Side-chain edits in a nanobody directed at a bacterial BFN domain

The target was a bacterial BFN domain-containing protein, and the sequence used may represent just one domain of it. Its binding site comprised a strand near the N-terminus, the loop following that strand, and helical surfaces on either side. The binder was a nanobody (VHH). All structures and binding effects described here came from computation rather than measurement.

Target sequence: MRILGLIFDPNLNTTVVVLLDPERERVLPIWIGPMEGNAIAIGMEKVATPRPMTHDLMKNFLEQFHVTVSKVVVTDLTDDTFYASVYLGVDGKELALDARPSDAIALAVRMEAPIYCAERVMEAAAELGLLKQRSDFSESEDMKRWLENLNPDDFGKYKM

Starting nanobody sequence: QVQLQESGGGLVQPGGSLRLSCTASESFSNIARMGWYRQISGKERELVARINLKDGSTDYSDSVKGRFTITRDNTKNTVYLQMNSLKRGDTAVYYCNALYYYSDINFLIWGQGTQVTVSS

The two are predicted to dock like this:
């Protein structure tokens, strides 16, 4: 999965992180809190802050103990809630930690770790009518139009 | 990230004029497009006008062509919506948005909206 975009709507007090599966051309929106969306945006834009923010501190902590982030995975969608795991590497061994998708993604951006989504999540999202096909966007401008035309009222149906 | 500040809404009589303003917190060199949308009570948001900040091209919905004009001031990081010959059907909350990208990631930011009421 690749981050396609972020949508900030203060009227709904929400942020949408939009993920792209480039191999199957599927687009998954995940509704998150505005503060969590801002944390992702700061990491992606590489904005210098006067003091380390929470996710920067987490990165620094992992680096001090020589822990890597090998990947993050959106693992489940159950009862309108998305779940994620952060996979840590310590001395060639792997440990999975439970995390909110927003925090997992914010950390992945800072650690330059790949983002995956379990097929069961994609199947559950498809059953809920959340998935879009990239073929529904015949050109890259069609994708940008879709992002601009997302109905704010639809953003409140599936929350993290 | 970019933040948007809208202003200029209010109460106006049919046939009147109003100018909306939307100021971005960053230079227009970083912003790909800005636009105005409106939400009439009980309906979805719909496009009113948008401007490509790279080439200056504009796009209008059919319902406002010839009456509304989107313009920009690069020195103030502000776009304007000049609304002339206002009708009761133009009564809505008007939202500004901005689309920018960083490292191929799309960022879409909505403003808080400003109310325009056209009544006698």
């Amino acid at each position: 999965m690749r981050i396609l975009g972020l949508i900030f709507d203060p009227n709904l007090n929400t942020t949408v992180v939009v993920l792209l599966d480039p191999e199957r051309e599927r687009v998954l929106p995940i509704w998150i809190g505005p503060m969590e969306g801002n944390a992702i945006a700061i990491g992606m834009e590489k904005v210098a802050t006067p003091r380390p923010m929470t996710h920067d501190l987490m990165k620094n902590f992992l680096e001090q103990f020589h822990v890597t982030v090998s990947k993050v995975v959106v693992t489940d969608l159950t009862d309108d809630t998305f779940y994620a795991s952060v996979y840590l590497g310590v001395d060639g061994k792997e440990l999975a930690l439970d995390a909110r998708p927003s925090d997992a993604i914010a950390l992945a951006v800072r650690m330059e770790a790949p983002i995956y989504c379990a097929e069961r999540v994609m199947e559950a999202a498809a059953e809920l009518g959340l998935l879009k096909q990239r073929s529904d966007f015949s050109e890259s401008e069609d994708m940008k139009r879709w992002l601009e035309n997302l109905n704010p009222d639809d953003f409140g149906k599936y929350k993290m | 990230q970019v933040q948007l500040q809208e202003s200029g809404g209010g109460l106006v009589q049919p046939g009147g004029s109003l100018r909306l303003s939307c100021t971005a917190s960053e230079s227009f060199s970083n912003i790909a497009r800005m636009g105005w949308y409106r939400q009439i009570s009980g309906k979805e948001r719909e496009l009113v006008a948008r401007i490509n900040l790279k080439d200056g091209s504009t796009d209008y919905s059919d319902s406002v062509k010839g009456r509304f004009t989107i313009t920009r001031d690069n020195t103030k990081n502000t776009v304007y919506l000049q609304m002339n010959s206002l009708k009761r059907g133009d009564t809505a909350v008007y939202y500004c948005n901005a689309l920018y990208y960083y490292s191929d990631i799309n960022f879409l930011i909505w403003g808080q909206g400003t109310q325009v009421t056209v009544s006698s």

Residues are numbered sequentially along each chain, not by an antibody convention. In the starting model, binder residues N106, L108 and W110 formed backbone hydrogen bonds with target L4, L6 and F8, pairing with that strand as in a β-sheet. Side chains of the binder's CDR3 loop reached a target helix bearing A41, M44 and E45, and a highly charged helical stretch bearing E141, K144, R145 and E148. Every edit was made in the binder, and each variant was compared with the parent sequence, meaning the best design up to that point.

Variant 1. The edit F107R replaced a CDR3 phenylalanine that lay against target L6, A41, M44 and E45. The model expected binding to fall sharply, and it could not place the variant on the target with confidence. Although arginine might in principle have paired with target E45, the rest of this patch was nonpolar. Exchanging a flat ring for a flexible, charged chain probably sacrificed the hydrophobic fit.

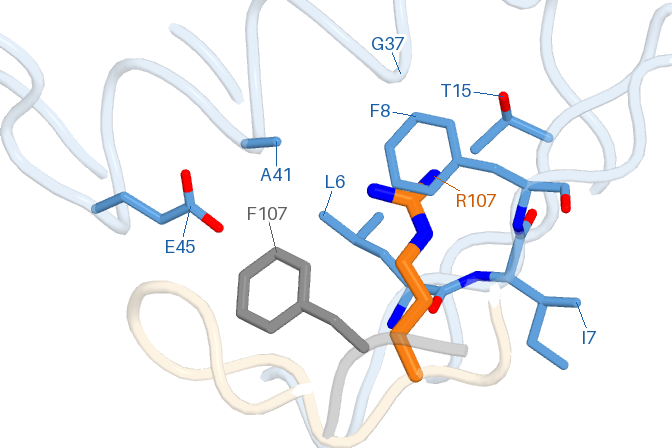
F107R is overlaid on the parent's pose near target L6, F8, A41 and E45, with the old side chain in gray, the new one in orange and target residues in blue. Dashes in these pictures mark polar contacts in a single prediction; only those that persist from model to model count as bonds in the text.

Variant 2. The edit L99W enlarged a CDR3 residue that touched target K144 and E148. In predicted binding, this variant outperformed the parent sequence. The tryptophan kept those contacts, reached target L147 and hydrogen-bonded to E148. Binder Y37 and N97 also engaged E148, while binder R50 lost its salt bridge to that residue. An indole offers both a broad nonpolar face and an NH donor, which probably suited this mixture of aliphatic surface and carboxylate. L99W was carried forward.

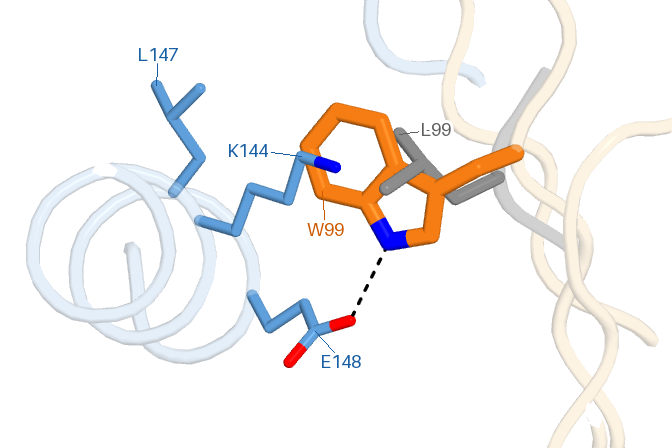
L99W is shown with target K144, L147 and E148.

Variant 3. The edit I105L exchanged isomers at a CDR3 position resting on target I3 and M44. The predicted verdict for binding was impairment. Leucine touched the same target residues, but the surroundings shifted: binder Y102 lost contact with target M44, and binder F107 gained contact with target F8. The contacts gave no clear explanation. Isoleucine branches at its β-carbon, which may have fitted the surface better or favored the extended backbone needed for strand pairing.

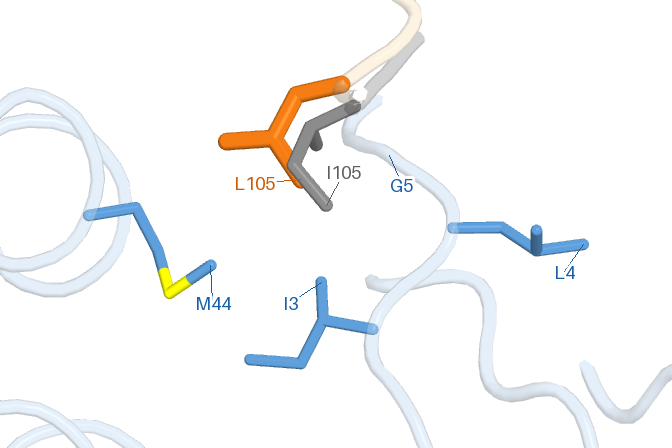
I105L is shown with target I3, L4, G5 and M44.

Variant 4. The edit I105D put an acid in place of the same isoleucine, beside target I3 and M44. Predicted binding was far lower, and no reliable arrangement of the complex emerged. A carboxylate is costly to strip of water, and these hydrophobic neighbors would probably have offered nothing in return.

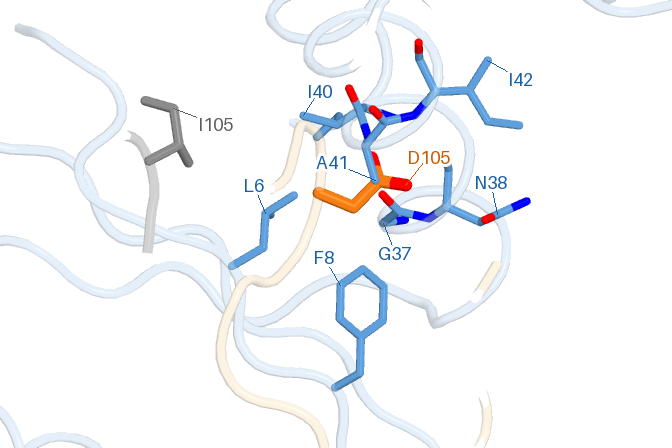
I105D is overlaid on the parent's pose, with target L6, F8, I40 and A41 among the residues drawn.

Variant 5. The edit F107N substituted a small, neutral amide for the ring that contacted target L6, A41, M44 and E45. Relative to the parent sequence, the variant was predicted to bind far worse, and its position on the target was uncertain. Since asparagine carries no charge, charge alone could not account for the losses at this position. The common factor with arginine was more likely the removal of the aromatic ring.

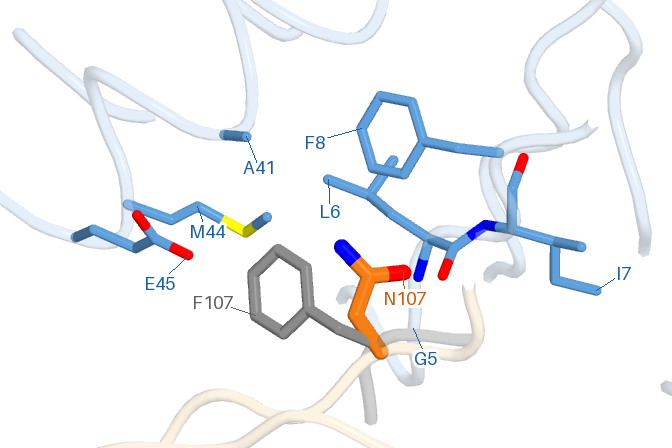
F107N is overlaid on the parent's pose near target L6, F8, A41, M44 and E45.

Variant 6. The edits I105Y and F107N together replaced the isoleucine on target I3 and M44 and the phenylalanine on target L6, A41, M44 and E45. With both made, modelled binding was severely compromised, and the complex could not be modelled confidently. F107N had been very damaging by itself, so the result said little about I105Y, except that a ring at position 105 did not make up for the one removed from 107.

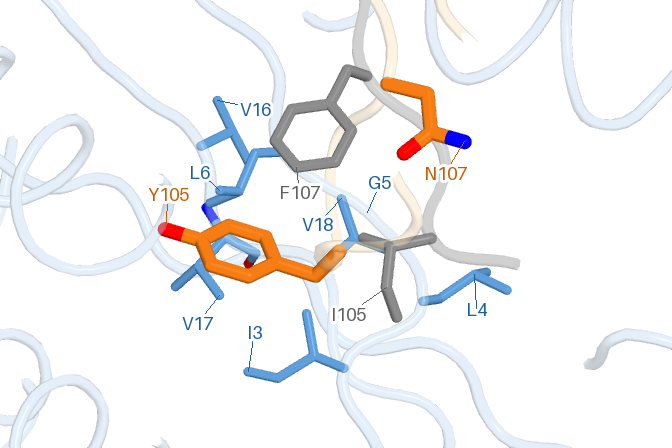
I105Y and F107N are overlaid on the parent's pose, with target I3, L4, G5 and L6 among the residues drawn.

Variant 7. The edit A32D added a negative charge in CDR1, at an alanine with no lasting contact with the target. The model expected binding to rise. The aspartate also stayed clear of the target. Elsewhere, binder Y101 lost a hydrogen bond to target K144, and binder R50 approached the like-charged target R145. Neither change explained the gain, which may have arisen indirectly through loop shape or longer-range electrostatics. A32D joined L99W in the parent sequence.

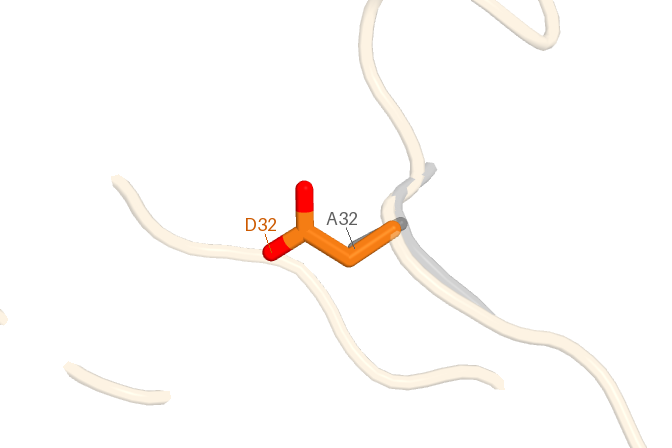
A32D is shown with no target residue near enough to be drawn.

Variant 8. The edit N97A shortened a CDR3 asparagine that, in this parent, only grazed target E148. The variant's predicted binding fell short of the parent's. Alanine made no persistent contact with the target, although binder L108 now reached target L147. The amide had probably been useful as a polar partner for E148, or as a support for the loop, and a methyl group could not replace it.

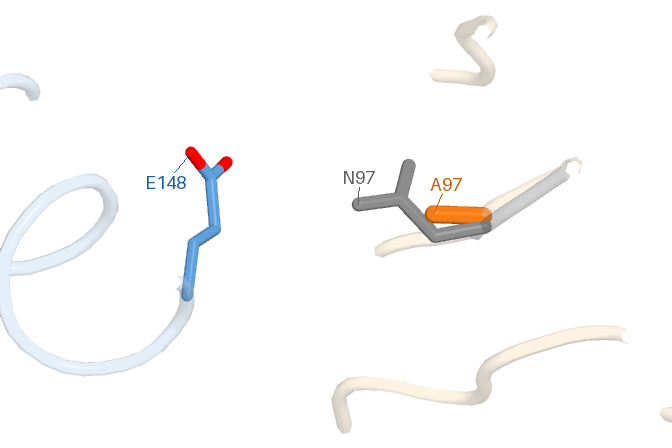
N97A is shown with target E148.

Variant 9. The edits D104F and I105L altered adjacent CDR3 residues. The aspartate had brushed target R2, I3 and L4, while the isoleucine lay against target I3, G5 and M44. The predicted verdict was severe impairment. The phenylalanine found no stable contact, and the leucine retained I3 and M44 but lost G5. I105L alone had caused a smaller loss in an earlier parent, which suggested that D104F added to the damage, perhaps by leaving a hydrophobic ring exposed. That edit was not tested separately.

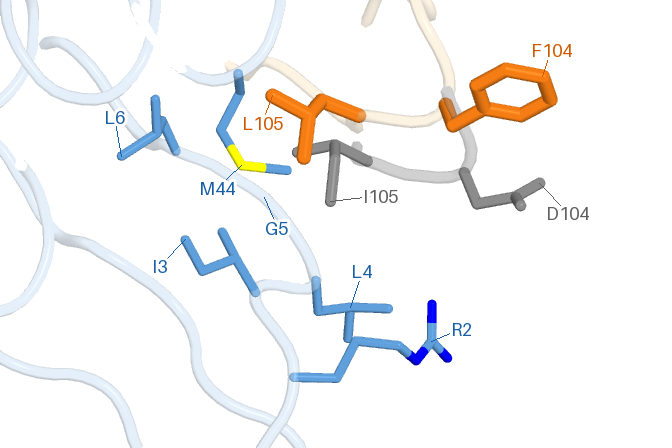
D104F and I105L are shown with target R2, I3, L4, G5, L6 and M44.

Variant 10. The edit R33S removed a CDR1 arginine that formed salt bridges with target E141 and E148. Predicted binding was essentially steady. Serine made no sustained contact with the target, and binder F107 lost touch with target A41. The salt bridges apparently contributed little overall, as often happens when ion pairs compete with water. The parent sequence kept R33.

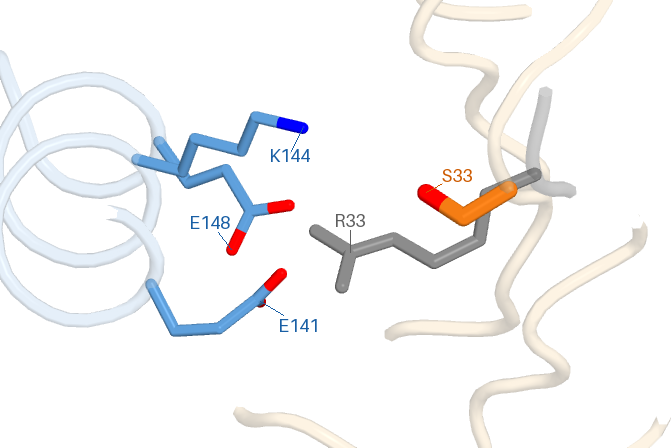
R33S is shown with target E141, K144 and E148.

Variant 11. The edits F28L and F107Y changed a CDR1 phenylalanine with no regular target contact and the CDR3 ring that now rested on target L6, A41 and E45. Relative to the parent sequence, the variant was predicted to bind better. L28 remained off the interface. Y107 lay against target L6, F8 and A41 and hydrogen-bonded to target E45. Binder Y100 and Y102 gave up their hydrogen bonds to that glutamate, while binder S103 came into contact with it. Tyrosine plausibly preserved the aromatic fit and added a polar partner at the rim, although its contribution could not be separated from that of F28L. Both edits were carried forward.

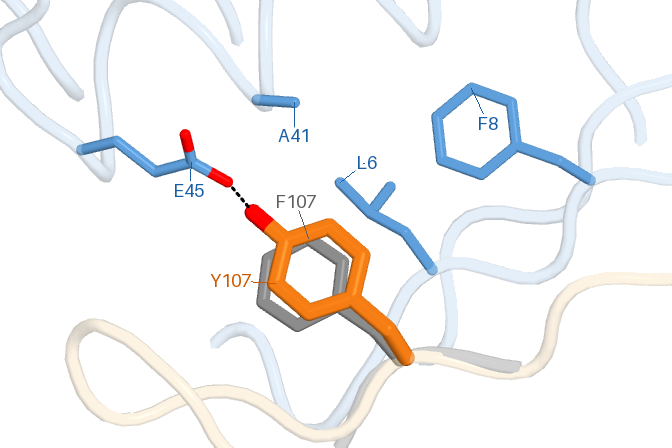
F107Y is shown with target L6, F8, A41 and E45.

Variant 12. The edit L108F enlarged a CDR3 residue whose backbone paired with target L6 and F8 and whose side chain touched target I7 and E148. With this edit, modelled binding was badly compromised. The backbone pairing and the I7 contact survived, but the ring touched target K144 in place of E148. Binder N97 and W99 both lost their hydrogen bonds to E148, and W99 also lost target L147. The larger side chain probably crowded the space between strand and helix and disturbed its neighbors.

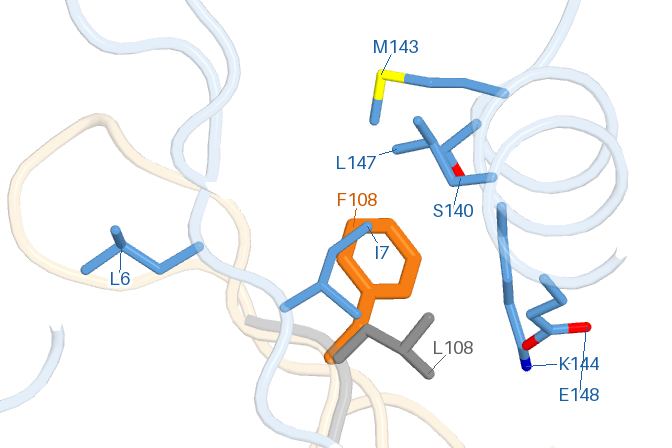
L108F is shown with target L6, I7, K144, L147 and E148.

Variant 13. The edits N97I and Y107F removed polar groups from CDR3. N97 had hydrogen-bonded to target E148, and Y107 to target E45 while resting on L6, F8 and A41. The model expected binding to fall steeply. I97 touched E148 and F107 touched E45, but neither could donate a side-chain hydrogen bond. F107 also lost target F8, and binder W99 lost its bond to E148. New contacts, including a salt bridge from binder R50 to E148, did not compensate. The loss of donors to both glutamates was a likely cause, though the share of each edit was unknown.

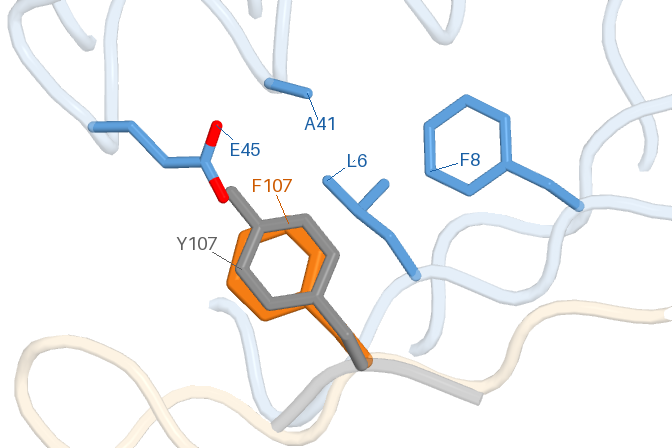
Y107F is shown with target L6, F8, A41 and E45.

Variant 14. The edits I105Y and L108P replaced the isoleucine nestled against target I3, L4, L6 and M44 and the leucine that paired with the backbone of target L6 and F8 and touched I7 and E148. In predicted binding, the variant greatly underperformed the parent sequence, and no trustworthy bound structure was obtained. Proline lacks a backbone NH and would be expected to interrupt strand pairing. Tyrosine may also have been too bulky at 105, but the effects were not separated.

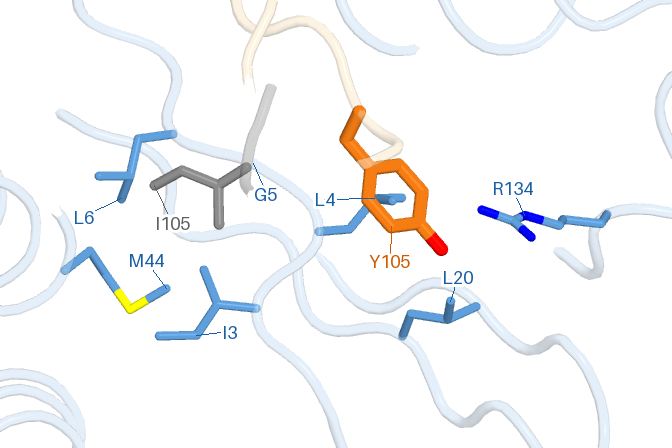
I105Y is overlaid on the parent's pose near target I3, L4, L6 and M44.

Variant 15. The edit R33E reversed the charge of the CDR1 residue that formed salt bridges with target E141 and E148. The predicted verdict was little or no change in binding. The glutamate sat near those like charges but formed a salt bridge with target R145, which binder R50 now also touched. Attraction and repulsion may have roughly cancelled. Together with R33S, this suggested that position 33 was tolerant of charge. The edit was not kept.

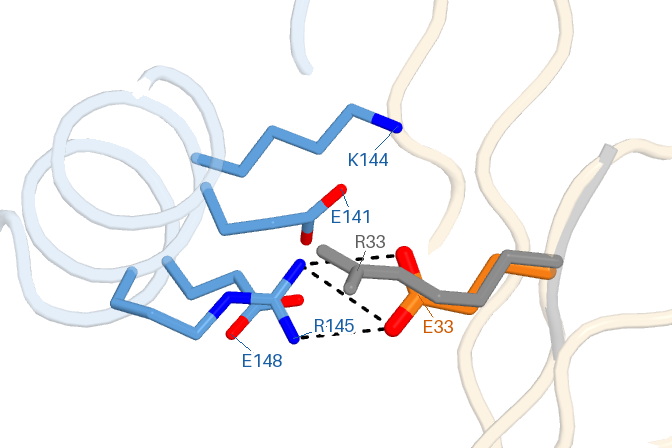
R33E is shown with target E141, K144, R145 and E148.

Variant 16. The edits N97D and S103Y replaced the CDR3 asparagine hydrogen-bonded to target E148 and the CDR3 serine touching target E45. Predicted binding was much lower. Y103 still touched E45, whereas D97 set a negative charge beside E148. Binder W99 lost both its hydrogen bond to E148 and its contact with target L147, and binder Q1 lost a hydrogen bond to target N38. Turning a donor into a repelling acid was a plausible cause, consistent with the other losses at position 97, but S103Y could also have contributed.

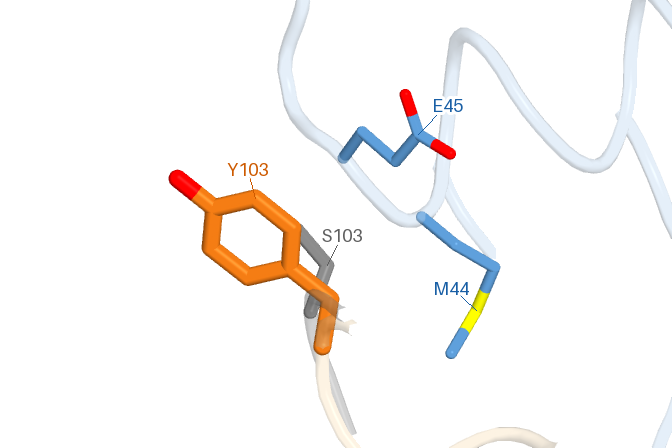
S103Y is shown with target M44 and E45.

The best design overall was variant 11, which carried F28L, A32D, L99W and F107Y. It was predicted to bind far better than the starting nanobody, and its interface was modelled with confidence.

Final nanobody sequence: QVQLQESGGGLVQPGGSLRLSCTASESLSNIDRMGWYRQISGKERELVARINLKDGSTDYSDSVKGRFTITRDNTKNTVYLQMNSLKRGDTAVYYCNAWYYYSDINYLIWGQGTQVTVSS

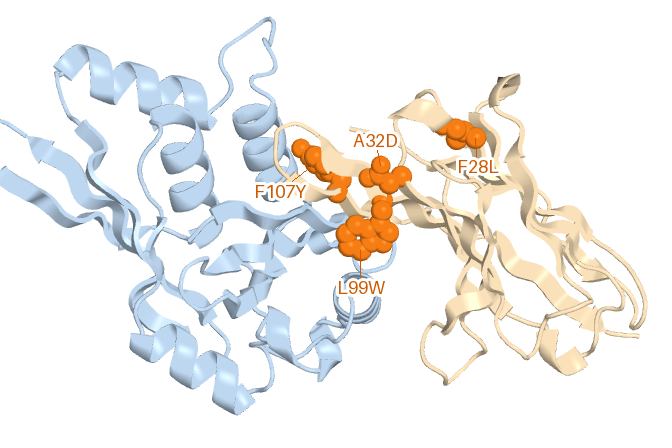
The whole final complex is shown with the target in pale blue, the binder in pale orange and the side chains that differ from the start as orange spheres.

For this target, the predictions favored a binder that paired its backbone at positions 106, 108 and 110 with target L4, L6 and F8, and placed closely fitting side chains along that strand. They favored isoleucine at 105 against target I3 and M44, leucine at 108 against target I7, and an aromatic ring at 107 over target L6 and A41, with tyrosine also able to bond to target E45. Around target E148 they favored neutral hydrogen-bond donors, namely asparagine at 97 and tryptophan at 99, the latter also covering target K144 and L147. Aspartate at 32 helped without direct contact, while the charge at 33 mattered little.

The predictions argued against leucine or an acid at 105, a nonaromatic polar residue at 107, a bulky ring at 108, and removal of the amide at 97. On the weaker evidence of paired edits, they also argued against proline within the paired strand and an acid next to target E148.